The target is an acyl carrier protein from Rhodospirillales: MVQKTKAAETPELSQEDIQKIKKIIIERVWVDENEIIPEASLKDDLDFDSLDFIELIMVLEKDFRIHIDNEEMEDIQTVADLYEAVSIRLAQK

The starting binder is a nanobody, numbered sequentially like the target: QVQLVESGGGLVQAEGSLRLSCLVSGDVSMDNSIGWYRQAPGKQREFVARILRSGTLLYADSVRGRFTISKDNSKKTLYLQMGSLQPEDTAVYYCRLIFRGRYWGQGTQVTVSS

Predicted starting complex, target first:
Amino acid sequence: MVQKTKAAETPELSQEDIQKIKKIIIERVWVDENEIIPEASLKDDLDFDSLDFIELIMVLEKDFRIHIDNEEMEDIQTVADLYEAVSIRLAQK
Amino acid sequence: QVQLVESGGGLVQAEGSLRLSCLVSGDVSMDNSIGWYRQAPGKQREFVARILRSGTLLYADSVRGRFTISKDNSKKTLYLQMGSLQPEDTAVYYCRLIFRGRYWGQGTQVTVSS
Repeated sequence: MVQKTKAAETPELSQEDIQKIKKIIIERVWVDENEIIPEASLKDDLDFDSLDFIELIMVLEKDFRIHIDNEEMEDIQTVADLYEAVSIRLAQK
Repeated sequence: QVQLVESGGGLVQAEGSLRLSCLVSGDVSMDNSIGWYRQAPGKQREFVARILRSGTLLYADSVRGRFTISKDNSKKTLYLQMGSLQPEDTAVYYCRLIFRGRYWGQGTQVTVSS
């Protein structure tokens, strides 16, 4: 039952990586870990402004040693989008 | 222009119940993310419950199963039904709205006696 993995889909982040991302979010905006769910909008639910978002991306790029280009940044609206962006770049390393 | 007014607090015995209300006034949609927070004396303000813009309900671990958040869009009112109250729930409870920044109410005191 365990090995049916959809190889064509976005790779899932480890729980360690998810917790690391949540910690970075909490350091930037005033939210509780329980508020950081995949459906949450960074802007509309977690109160990110443009500077908060740019700083978040910069820290993620540094901590995960990845690059998220400008076009991809424009497509990141939710926590799920953020996880997907990081996951894709980690899989390409 | 946007104002949030909490009410419904008071003194209640442990294991009791209370319902808090938050009336939202001003030119703002009740579809915005809105929730409850609380602050006990000498502690930082902490998350209690929120309704996301999508309608999804979130709860802090400490209140899950005991508290229920809801809203009535026609009355522009957010509610928090609090059950199985304990002395540790004693705090000032605040309403918070995310709309072009953040708005807070003045708070309503909830005191749970043992």

All structures and binding effects described here are computed rather than measured.

What does L52F do, given that the binder's Leu52 in CDR2 rests against the target's Ile37, Ala40 and Asp45? The variant is expected to be a stronger binder and becomes the baseline. Phe52 keeps all three contacts and also reaches Glu35, so the broader ring probably covers this partly nonpolar patch more fully.

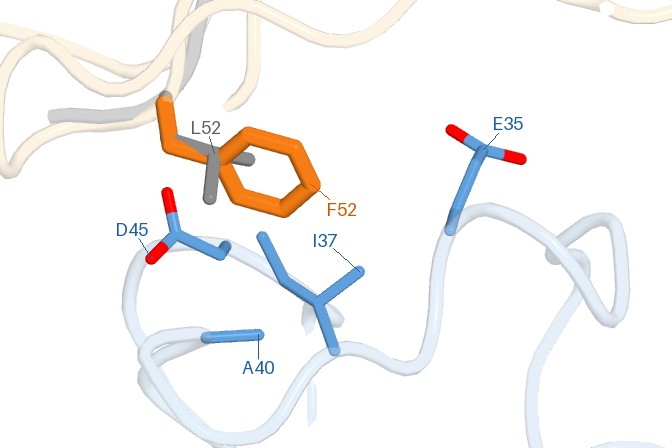
L52F beside the target's Glu35, Ile37, Ala40 and Asp45, with the old side chain gray, the new one orange and target residues blue. Throughout, dashed lines are the polar contacts of just the one model drawn; some don't hold up in repeat predictions, and the text doesn't count them.

In CDR1, the binder's Ser33 sits against the target's Asp45 and hydrogen bonds to it. How does S33Q fare? The modelled interaction gets much weaker, and no reliable binding pose emerges. Glutamine can also donate hydrogen bonds, but it may be too long for a space that suits a small hydroxyl.

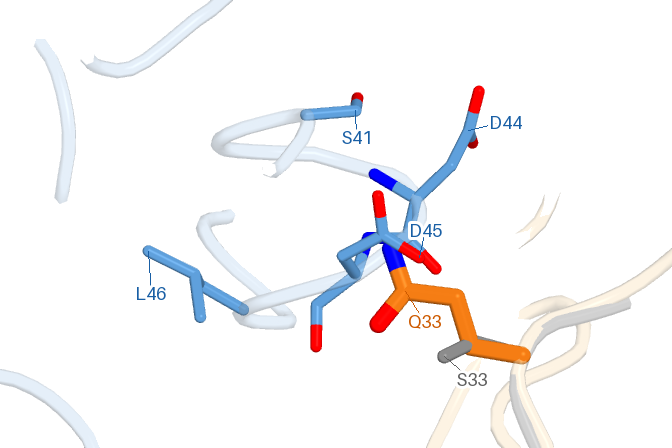
S33Q, overlaid on the baseline pose, near the target's Ser41, Asp44, Asp45 and Leu46.

What follows from R50T? The binder's Arg50 in CDR2 forms a salt bridge with the target's Glu35, lies against Asp45 and hydrogen bonds to its backbone. This change is expected to hurt badly. Thr50 only grazes Glu35, Ser33 loses its hydrogen bond to Asp45, and the binder's Arg96 lets go of the target's Trp30. Arginine's reach and charge seem to steady the surrounding interface.

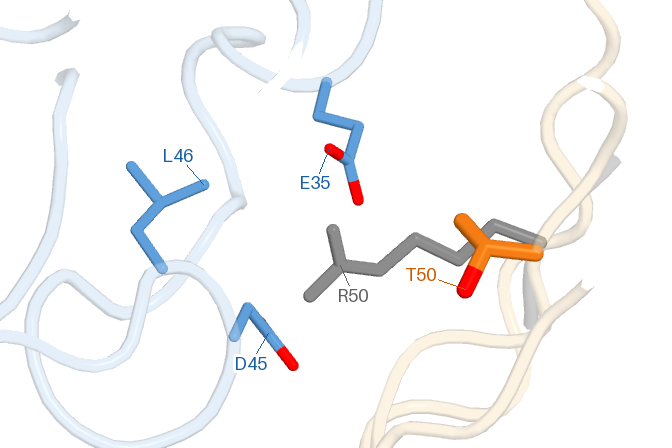
R50T with the target's Glu35, Asp45 and Leu46.

And how does R50K affect the same link between the target's Glu35 and Asp45? The variant is expected to be a weaker binder, though the loss is smaller than with threonine. Lys50 retains the salt bridge and backbone hydrogen bond, but packs against Glu35 instead of Asp45. Positive charge apparently does part of the job, while arginine's broad, flat tip spans both residues better.

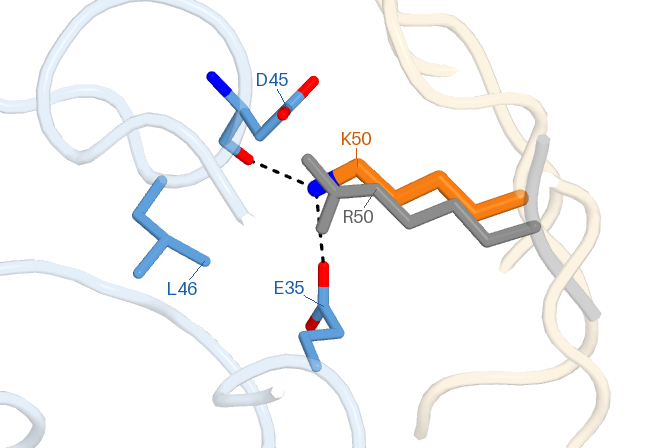
R50K with the target's Glu35, Asp45 and Leu46.

What happens when S33R puts a positive charge in place of the serine that bonds to the target's Asp45? The modelled interaction becomes far weaker, leaving no dependable pose. Arginine complements aspartate in principle, but both long replacements fare poorly here, which suggests that room matters more than charge.

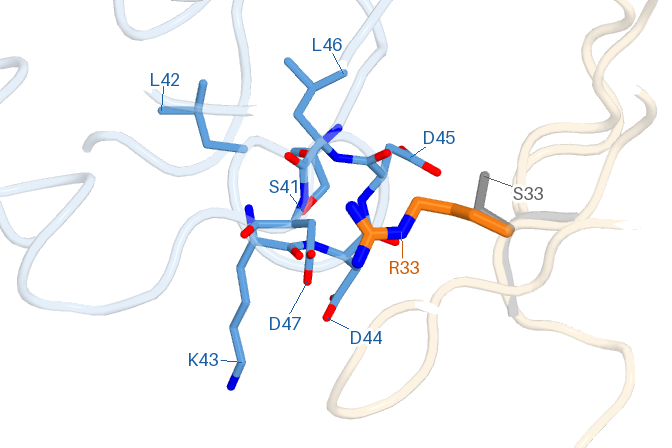
S33R, overlaid on the baseline pose, beside the target's stretch from Ser41 to Asp47.

The binder's Phe52 covers the target's Glu35, Ile37, Ala40 and Asp45. What is the effect of F52G? A much weaker binder is expected, with no convincing placement on the target. Glycine has no side chain to cover the patch and may also loosen the loop.

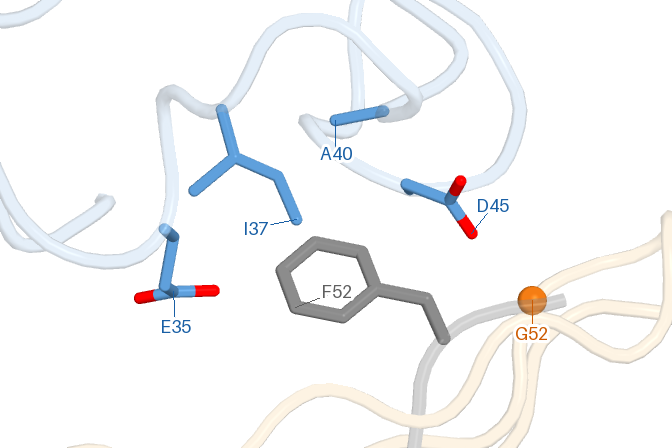
F52G with the target's Glu35, Ile37, Ala40 and Asp45.

How does F52H compare, offering a different ring to those four target residues? It is expected to hurt severely, and the pose is again uncertain. Histidine is smaller and more polar than phenylalanine. Since leucine also supports a pose here, nonpolar bulk appears to count for more than aromatic character.

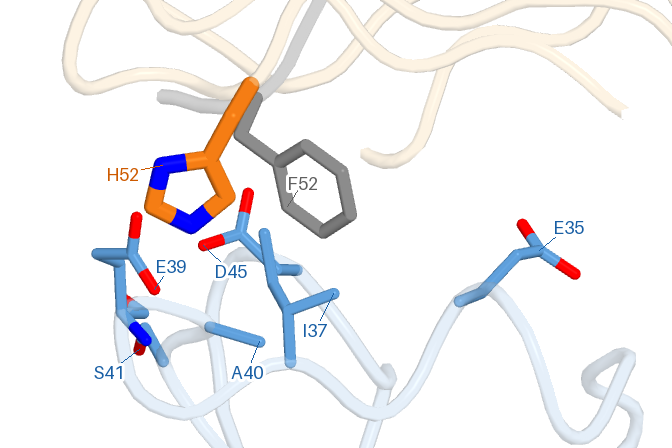
F52H, overlaid on the baseline pose, near the target's Glu35, Ile37, Ala40 and Asp45.

In CDR3, the binder's Ile98 leans on the target's Asp44 and Asp47. What does I98H bring? The modelled interaction weakens sharply, and the binder finds no trustworthy pose. Although its neighbors are acidic, histidine is mostly uncharged at neutral pH, and its flat ring may fit poorly where a branched side chain sat.

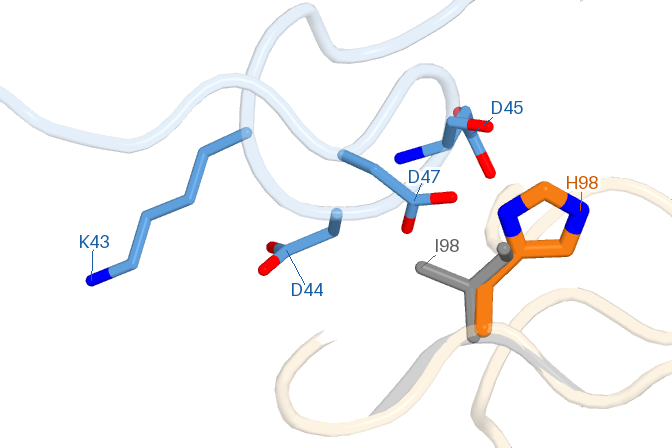
I98H with the target's Lys43, Asp44, Asp45 and Asp47.

The binder's Tyr59 in CDR2 has no lasting contact with the target, so what comes of Y59D? The change is expected to help and joins L52F in the baseline. Asp59 makes no steady contact either, but the binder's framework residue Phe47 gains a backbone hydrogen bond to the target's Asp32. Any benefit is presumably indirect, and the contacts do not establish its cause.

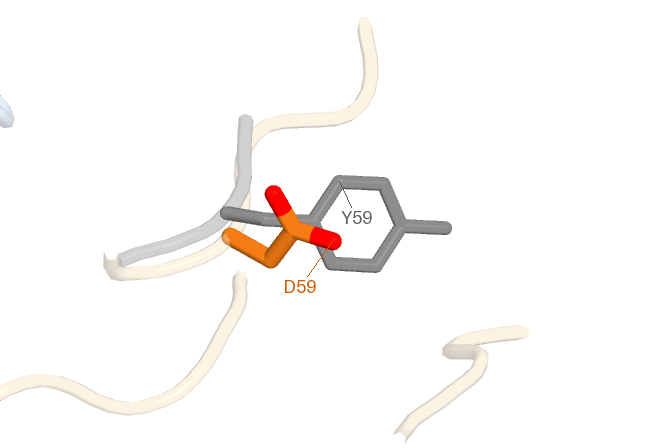
Y59D, with no target residue close enough to be drawn.

What about R102F, at a CDR3 arginine that forms a salt bridge with the target's Asp47? The modelled interaction gets weaker. Phe102 merely brushes Asp47, and the binder's Arg96 loses a salt bridge to the target's Glu35. An uncharged ring probably offers this acidic spot too little to replace the ion pair.

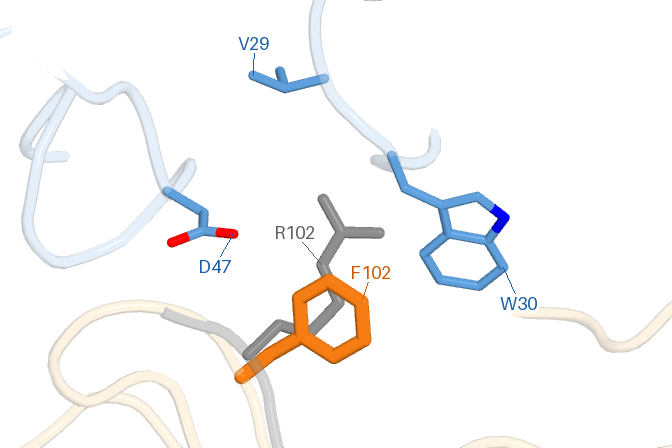
R102F with the target's Val29, Trp30 and Asp47.

The binder's Ser54 in CDR2 makes no consistent contact with the target. Where does S54Y lead? The variant is expected to be a far weaker binder. Tyr54 gains no steady contact, so the interface offers no direct explanation, although a bulky ring might disturb the loop carrying Phe52 and Arg53.

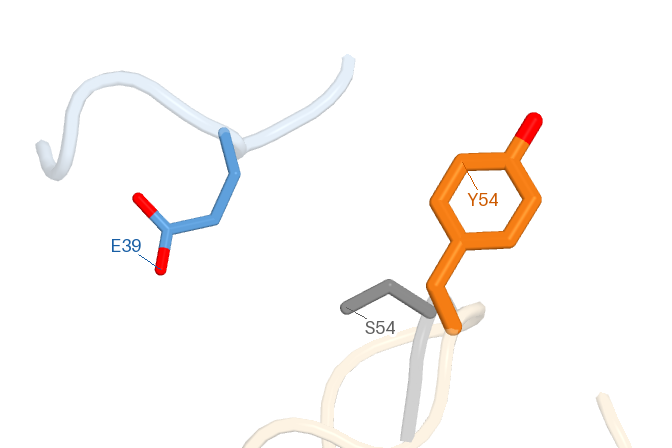
S54Y near the target's Glu39.

How does the design respond to L58F, where the binder's Leu58 in CDR2 lightly touches the target's Asn34, Glu35 and Ile37? The change is expected to hurt greatly, and no clear pose is found. Light contact need not mean spare room: the rigid ring may crowd the target or the binder's own side chains.

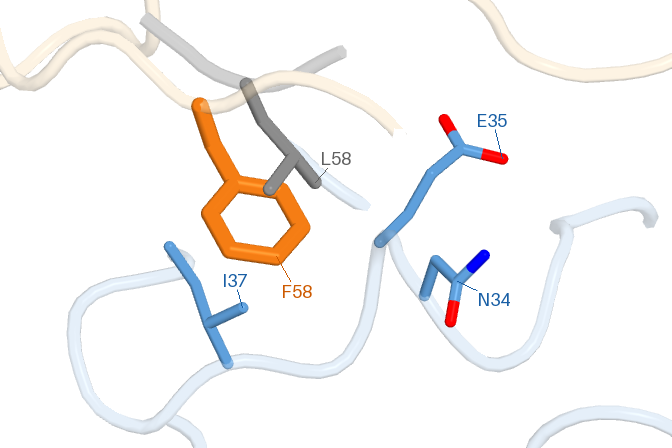
L58F with the target's Asn34, Glu35 and Ile37.

With Asp59 now in the baseline, Phe52 still lies across the target's Glu35, Ile37, Ala40 and Asp45. What does F52G do in this setting? Once more the modelled interaction gets much weaker and the pose is unresolved. Whatever Asp59 contributes, it does not seem to replace the packing at position 52.

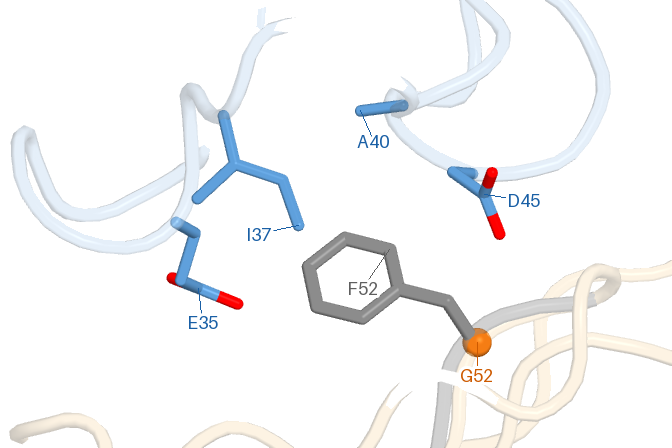
F52G, overlaid on the baseline pose, with the target's Glu35, Ile37, Ala40 and Asp45.

The binder's Arg53 in CDR2 packs against the target's Asp44, forms a salt bridge with it, and makes a backbone hydrogen bond to Asp45. What is the result of R53Y? The modelled interaction is essentially unchanged, and the baseline keeps arginine. Tyr53 preserves the packing and backbone bond, while the salt bridge and Phe47's bond to the target's Asp32 disappear. Here, contact and backbone placement seem to matter more than charge.

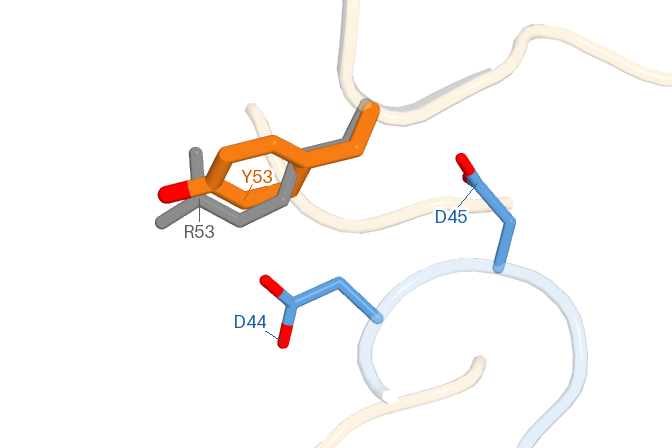
R53Y with the target's Asp44 and Asp45.

How does I98L play out, swapping in an isomer of the isoleucine that now rests on the target's Asp47? A much weaker binder is expected. Leu98 touches both Asp45 and Asp47, so lost contacts do not explain this step. Together with the histidine result, it suggests that isoleucine's particular shape, branched next to the backbone, matters.

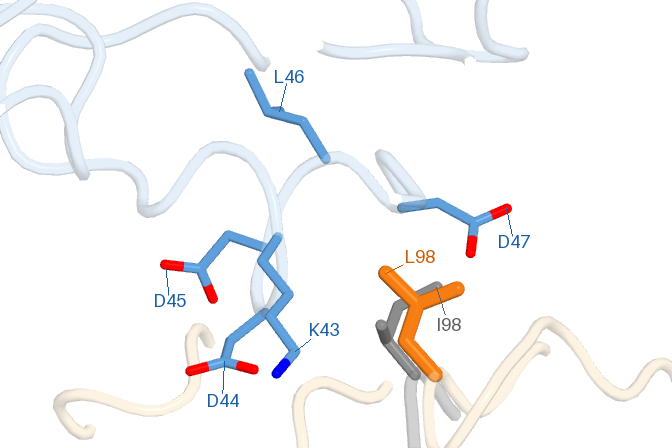
I98L beside the target's stretch from Lys43 to Asp47.

In CDR3, the binder's Arg96 hydrogen bonds to the backbone of the target's Trp30 and forms a salt bridge with Glu35. What does R96W do? The modelled interaction gets stronger, and the change enters the baseline. Trp96 only skims Glu35, but the binder's Arg50 gains a salt bridge to the target's Asp45, and Ile98 now packs against Asp45 too. The ring may help by settling its neighbors into better positions.

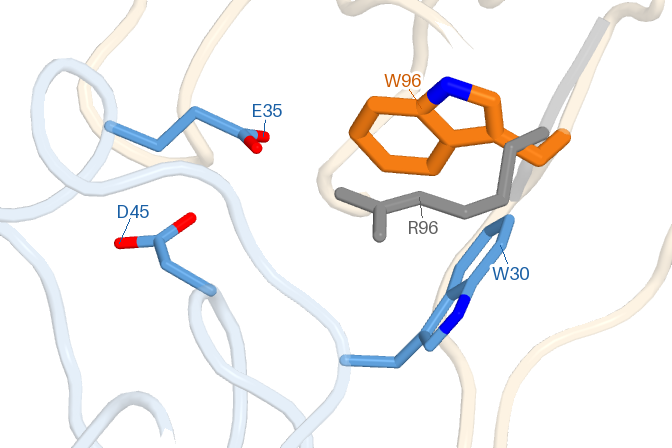
R96W with the target's Trp30, Glu35 and Asp45.

The best design combines L52F/Y59D/R96W. It is expected to be a much stronger binder than the starting nanobody, and its interface is predicted with confidence.

Its sequence is: QVQLVESGGGLVQAEGSLRLSCLVSGDVSMDNSIGWYRQAPGKQREFVARIFRSGTLLDADSVRGRFTISKDNSKKTLYLQMGSLQPEDTAVYYCWLIFRGRYWGQGTQVTVSS

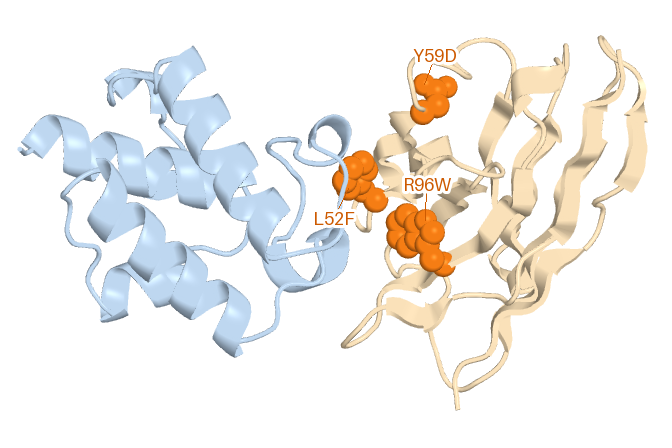
The whole final complex, with the target pale blue, the binder pale orange and the side chains that differ from the start as orange spheres.

The predictions favor a binder that grips the target's Glu35 and Asp45 while covering the nonpolar patch beside them. On the binder, that means arginine at 50 to bridge the two acids, a small serine at 33 to hydrogen bond with Asp45, and phenylalanine at 52 over Ile37 and Ala40. Isoleucine is preferred at 98, against the target's Asp44, Asp45 and Asp47. So is arginine at 102, which in the final design bonds to the backbone of the target's Trp30.

Position 53 accepts arginine or tyrosine, while aspartate at 59 and tryptophan at 96 appear to help indirectly. The binder's Tyr37, Arg45, Phe47, Thr56 and Trp104 also touch the target, but their preferences are untested.

The predictions argue against long side chains at 33, threonine or lysine at 50, glycine or histidine at 52, histidine or leucine at 98, and aromatic rings at 54, 58 or 102. Acidic as this surface is, it seems to reward positive charge only where the side chain also fits.